Engineer: The target is reactive intermediate/imine deaminase, and the site is a patch of helices and adjoining loops. The design is an 88-residue helical minibinder.

Target sequence: MKKVIITEQAPAPIGPYNQAILSGNTLYASGQIALDPKTMQVVEGTIQEETQQVMENMKAVLAAAEMTFEHVVKSTIFITDMQQFTAINEVYGTYFDEKTAPARETVQVAGLPRGVRVEISMIAVK

Starting binder: SASELLKEVLKVIKEIRRISPAAYKDAKALYQKYYDMLQEERAKKILSKKEDDKLKEKYYKKILKALKKLLKKAKKGKGGKGGKKKKR

Co-folded model of the target and the binder:
Amino acid sequence: MKKVIITEQAPAPIGPYNQAILSGNTLYASGQIALDPKTMQVVEGTIQEETQQVMENMKAVLAAAEMTFEHVVKSTIFITDMQQFTAINEVYGTYFDEKTAPARETVQVAGLPRGVRVEISMIAVK
Amino acid sequence: SASELLKEVLKVIKEIRRISPAAYKDAKALYQKYYDMLQEERAKKILSKKEDDKLKEKYYKKILKALKKLLKKAKKGKGGKGGKKKKR
């Protein structure tokens, strides 16, 4: 049975999707970009600041499902420039314990919504 | 640790951004300057994780000190009776 996850602490959907779907004990979170959930504007700044906003948005979605980053089993990172991977990875890494960090893939793509540089999607299990 | 220093760096940048667009522009340039130096050192040789963590700590400490000075200066400018509209 699927349950829609909704929170005002993460950006509201801007299309035909939900912030996350909980199916049994598995959360399928939509990819997050660096929108400020209050203003719905992209947070413009360094790639480190952009990545931090993405992770804070994901943190809010997880919290709405009563989960933390320790429940995350898979992350997918979409970037537009592989030269920025190290900076993105260092910020991303501050949210995980290295020994229990989730499975992951990182893919460079031609473009992302709103012209952002990073988008991160996660699957979590409780 | 390097992770704790990075979190503090981002916290200070965020505060500078909140109080002064001009100071924030300087904060970004300062961060990028030191981060480029870190990347240049990383490019010279393959580092163990322990060596890389120490190098990150060195540079994040330098960044944090410089940003805290910039924050202090920006707060003094904000607290004045200044008529200039170079903040927010």

Analyst: All structures and binding effects here are computed by a model, not measured. The site carries the target's acidic Glu49, Glu90 and Glu98, alongside uncharged Thr46, Gln48, Gln52, Val91 and Thr94. Each variant is compared with the incumbent, the best design so far.

Engineer: What does K7L/Y24N/R42H do to the starting binder?

Analyst: It underperforms in silico. Originally, binder Lys7 rests on target Thr94, Tyr24 hydrogen-bonds to target Glu49, and Arg42 forms a salt bridge with target Glu90. The variant has no reliable placement, so its contacts are unknown.

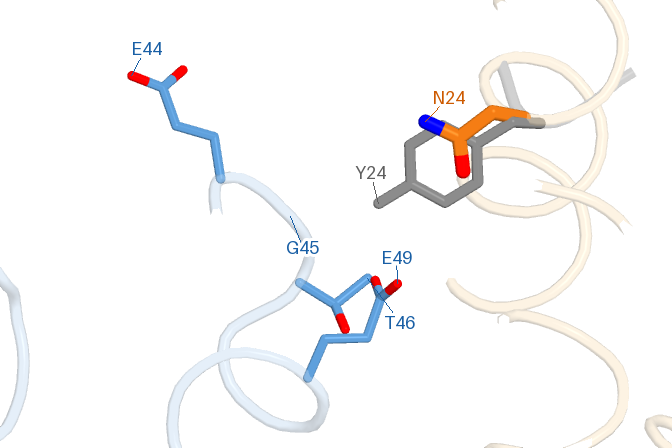
Y24N overlaid on the earlier pose near target Thr46 and Glu49, with the old side chain gray, the new orange and target residues blue. The close-ups each come from a single predicted structure, whose polar contacts are dashed; the text goes by what most predictions agree on, which may be fewer bonds.

Engineer: And R17I/R42T?

Analyst: Predicted affinity falls, and the binding mode becomes uncertain. Binder Arg17 normally pairs with target Glu49 and bonds to the backbone of Glu44. Replacing both arginines removes positive partners for Glu49 and Glu90, a plausible cost.

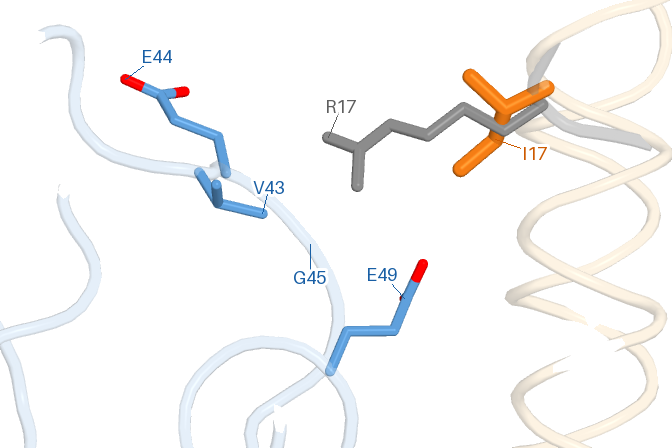
R17I overlaid on the earlier pose near target Glu44 and Glu49.

Engineer: What about Y60R?

Analyst: It is predicted to be neutral, so Tyr60 stays. Its hydrogen bond to target Glu90 becomes a salt bridge, but binder Tyr35 loses its own bond there, and binder Leu10 and Ile13 lose some packing. These effects may cancel.

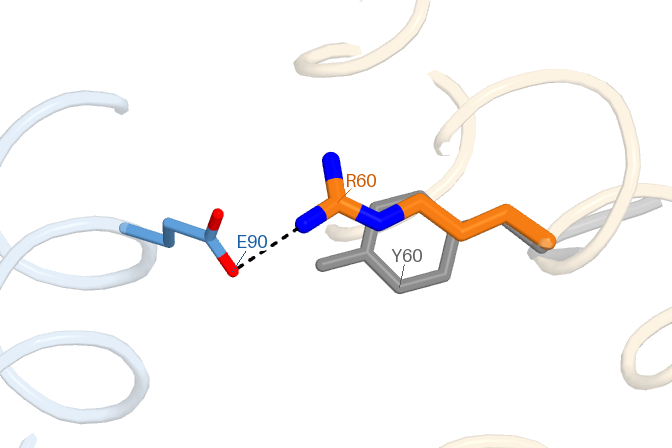
Y60R beside target Glu90.

Engineer: How does R42M/K49T/K56E fare?

Analyst: It ranks worse, with no dependable pose. The changes remove the salt bridges to target Glu90 and Glu98 and put an acid where binder Lys56 grazes Glu90. Charge mismatch is a likely cause.

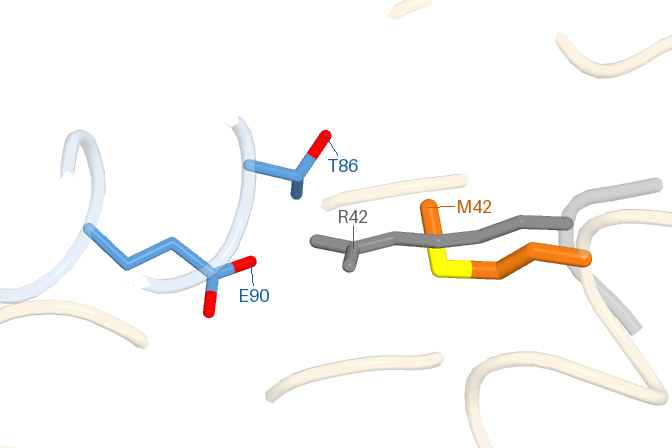
R42M beside target Thr86 and Glu90.

Engineer: What happens with Y24H?

Analyst: It ranks far better and becomes the incumbent. Histidine keeps tyrosine's hydrogen bond and packing with target Glu49. Binder Arg17, Lys28 and Tyr31 gain contact with target Val43, Gly45 and Thr46 respectively, while Tyr31 loses its hydrogen bond to target Gln48. The smaller ring may let the binder settle against that loop.

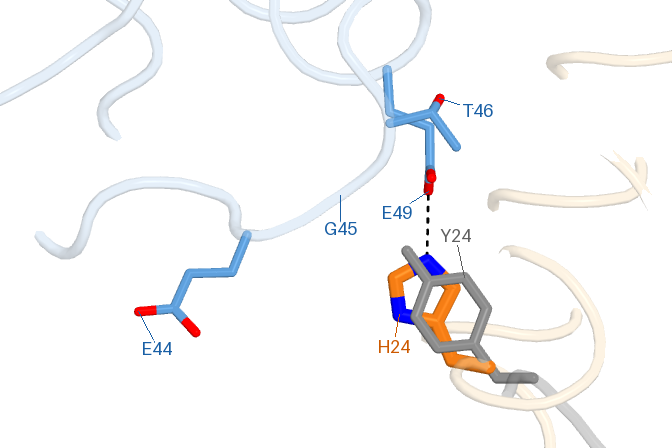
Y24H beside target Glu44, Gly45, Thr46 and Glu49.

Engineer: And S3K on top of that?

Analyst: It is predicted to be beneficial and is kept. Serine only brushes target Thr94, whereas the longer lysine reaches the backbone of target Gly93 and Phe96, where carbonyl oxygens can accept its hydrogen bonds.

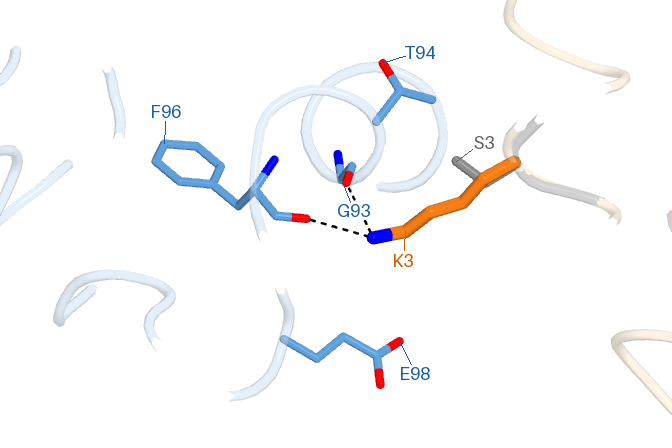
S3K beside target Gly93, Thr94 and Phe96.

Engineer: What does K7R/L30K do?

Analyst: It ranks about the same and is not adopted. Arg7 keeps lysine's packing against target Thr94 and adds a bond to its backbone, without evident benefit. Binder position 30 has no lasting target contact either way.

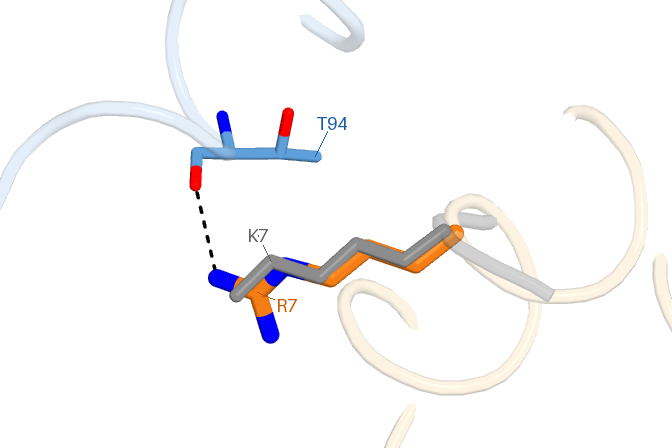
K7R beside target Thr94.

Engineer: And K7R/Q39M?

Analyst: This pair underperforms in silico. Arg7 bonds as before, Met39 loses glutamine's faint touch on target Thr86, and binder Lys56 gains a salt bridge to target Glu90. Suspicion falls on Q39M, but it is not isolated, and the contacts don't explain the drop.

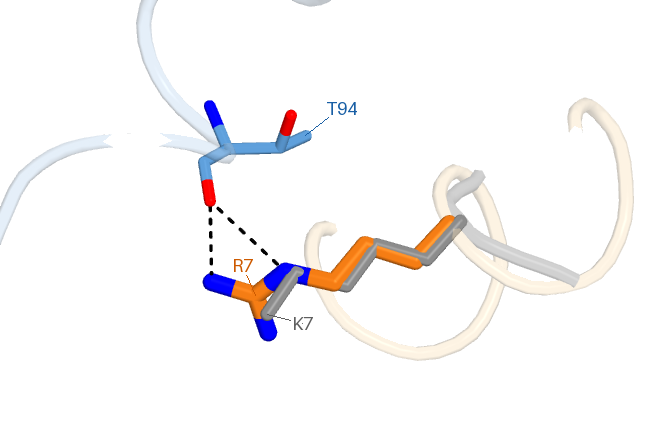
K7R beside target Thr94.

Engineer: How about K11N?

Analyst: Predicted affinity falls. Unlike lysine, Asn11 hydrogen-bonds to target Gln52. Binder Tyr31 also regains its bond to target Gln48, and Lys56 pairs with target Glu90. However, binder Leu6 leaves target Thr94 and Tyr35 loses its Glu90 bond, so the rearrangement may cost more than it gains.

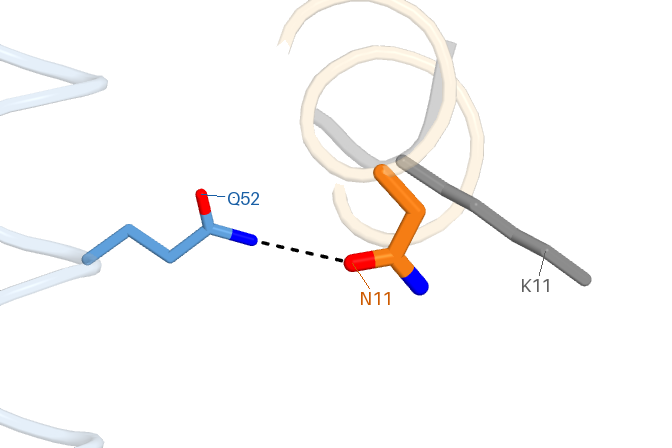
K11N beside target Gln52.

Engineer: What comes of R17H/Q39Y?

Analyst: It ranks far worse and cannot be placed reliably. Histidine is shorter than arginine and mostly uncharged, so it probably cannot replace Arg17 against target Val43 and Glu49. A bulky tyrosine near target Thr86 could also contribute.

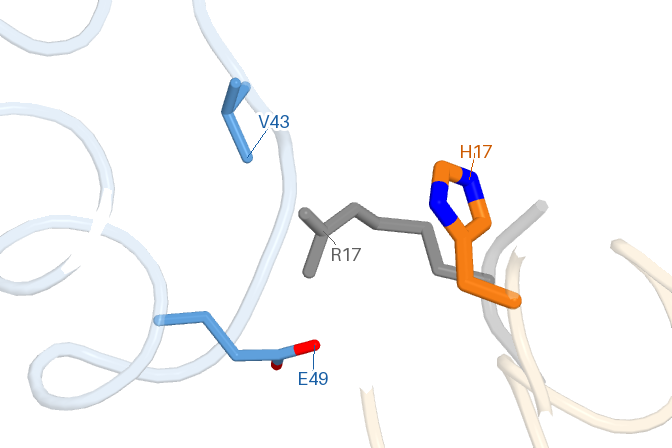
R17H beside target Val43 and Glu49.

Engineer: And A27G?

Analyst: Predicted affinity is essentially unchanged, so Ala27 remains. Neither residue makes a steady contact with the target.

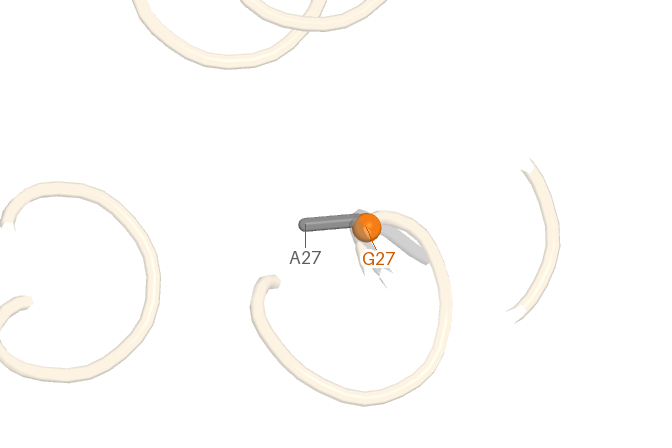
A27G, with no target residue close enough to draw.

Engineer: What about K11N/Y31F?

Analyst: It outperforms the incumbent in silico, and both changes carry forward. Asn11 again bonds to target Gln52, and at target Glu90 binder Lys56 again gains a bridge while Tyr35 loses its bond. Phe31 stays against target Gln48 but loses Thr46. Since K11N alone ranks worse, Y31F makes the difference here, perhaps because this spot suits a ring without a hydroxyl.

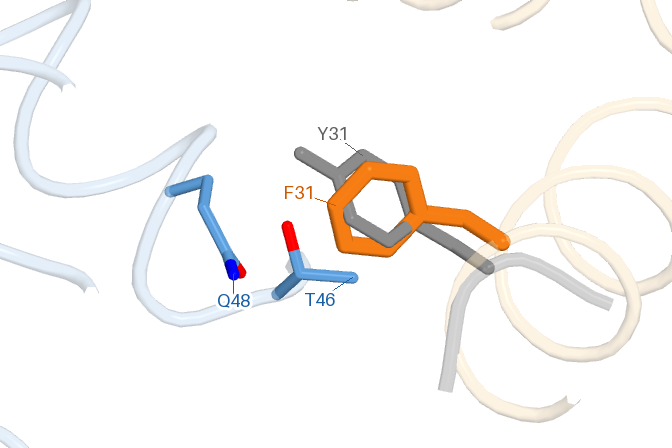
Y31F beside target Thr46 and Gln48.

Engineer: How does I13M/Q32E/M37E compare?

Analyst: It is predicted to stabilize the complex and becomes the incumbent. Flexible Met13 lies against target Glu49, as isoleucine does. Glu32 settles onto target Thr46, which glutamine only skims, and binder position 37 still has no steady contact. Closer packing may help, but no single change can take the credit.

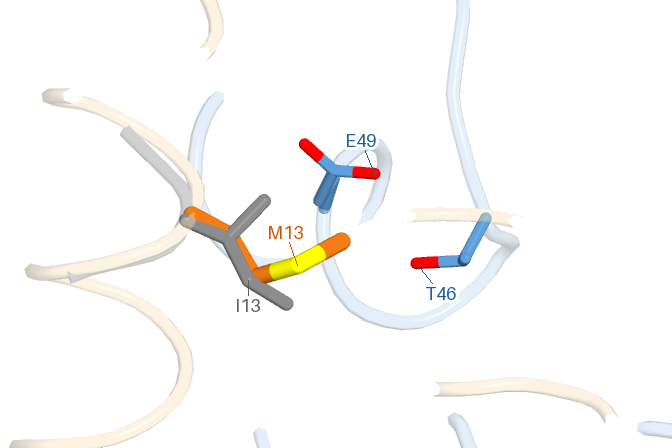
I13M beside target Thr46 and Glu49.

Engineer: And H24A/K28T?

Analyst: That is predicted to be deleterious. Ala24 loses histidine's hold on target Glu49, and Thr28 only grazes target Thr46, where lysine covers both Gly45 and Thr46. Binder Arg17 shifts its packing from target Val43 to Glu49, and Asn11 loses its bond to target Gln52. Both replacements may be too short.

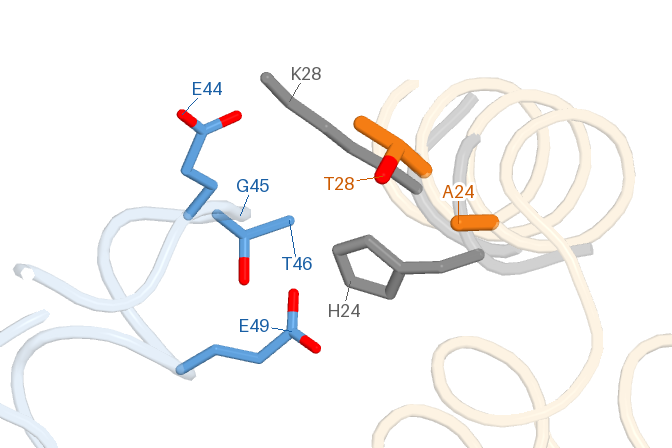
H24A/K28T beside target Gly45, Thr46 and Glu49.

Engineer: What does the reversion H24Y do?

Analyst: It ranks worse. Tyrosine keeps the same contacts with target Glu49, but binder Arg17 comes off target Val43. That fits the idea that the larger ring hinders close approach to the loop.

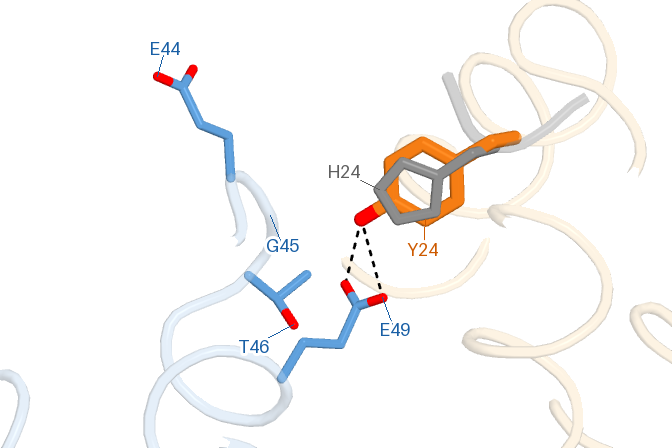
H24Y beside target Glu44, Gly45, Thr46 and Glu49.

Engineer: And the reversion K3S?

Analyst: It is predicted to be neutral, and Lys3 stays. Serine gives up the backbone bonds to target Gly93 and Phe96 and most contact with Thr94. Lysine's earlier advantage seems to depend on the rest of the design, and the contacts don't show why.

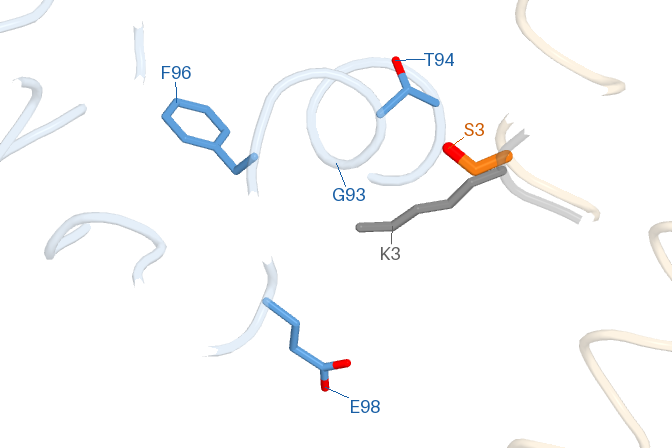
K3S beside target Gly93, Thr94 and Phe96.

Engineer: How about H24N?

Analyst: It is predicted to destabilize the complex. Asparagine bonds to the backbone of target Glu44 and abandons Glu49. A small polar group apparently cannot replace a ring that both packs against and bonds to that glutamate.

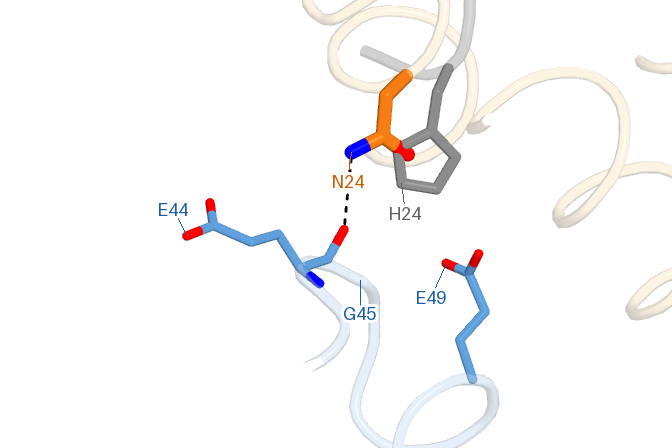
H24N beside target Glu44, Gly45 and Glu49.

Engineer: What does L6Y/K7R/K56R do?

Analyst: Predicted affinity falls sharply. Tyr6 keeps leucine's contacts with target Glu90 and Val91, and Arg7 adds its bond to target Thr94, but Arg56 loses the Glu90 salt bridge. Binder Leu10 leaves target Gln48 and Gln52, and Lys3 loses its bond to target Gly93. The bulkier tyrosine may lift the first helix, though its effect is not isolated.

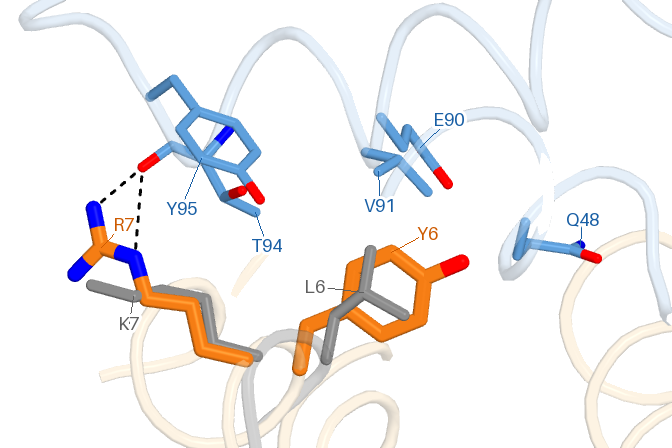
L6Y/K7R beside target Glu90, Val91 and Thr94.

Engineer: Which design is best overall?

Analyst: The one carrying S3K/K11N/I13M/Y24H/Y31F/Q32E/M37E. It ranks far better than the start, and its interface is predicted with confidence.

Final binder: SAKELLKEVLNVMKEIRRISPAAHKDAKALFEKYYDELQEERAKKILSKKEDDKLKEKYYKKILKALKKLLKKAKKGKGGKGGKKKKR

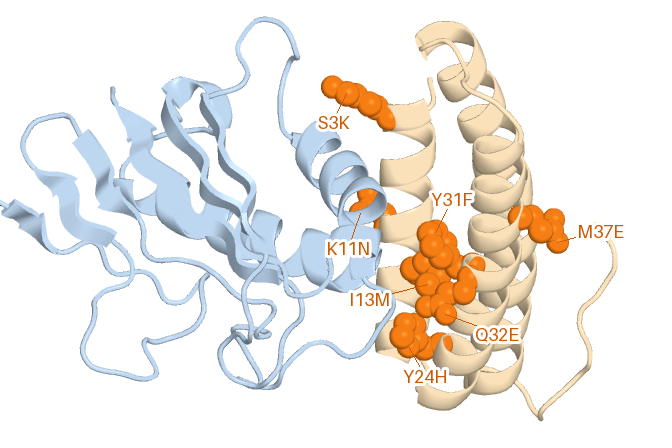
The final complex, with the target pale blue, the binder pale orange and the changed side chains as orange spheres.

Engineer: So what does this target want from a binder?

Analyst: The predictions most clearly favor a compact, hydrogen-bonding ring at binder position 24, facing target Glu49, where histidine outranks both tyrosine and asparagine. They also favor close packing from target Val43 to Glu49, supplied by binder Met13, Arg17, Lys28, Phe31 and Glu32. On the first helix, Leu6 and Leu10 cover target Val91, while Lys3 helps only in some contexts.

The target's glutamates appear to want positive partners: binder Arg17 for Glu49, and Arg42 and Lys56 for Glu90, although that evidence comes from combined changes. The predictions argue against removing those charges and, tentatively, against extra bulk at position 6. An added hydrogen bond or salt bridge does not raise predicted affinity reliably, especially when packing is lost elsewhere.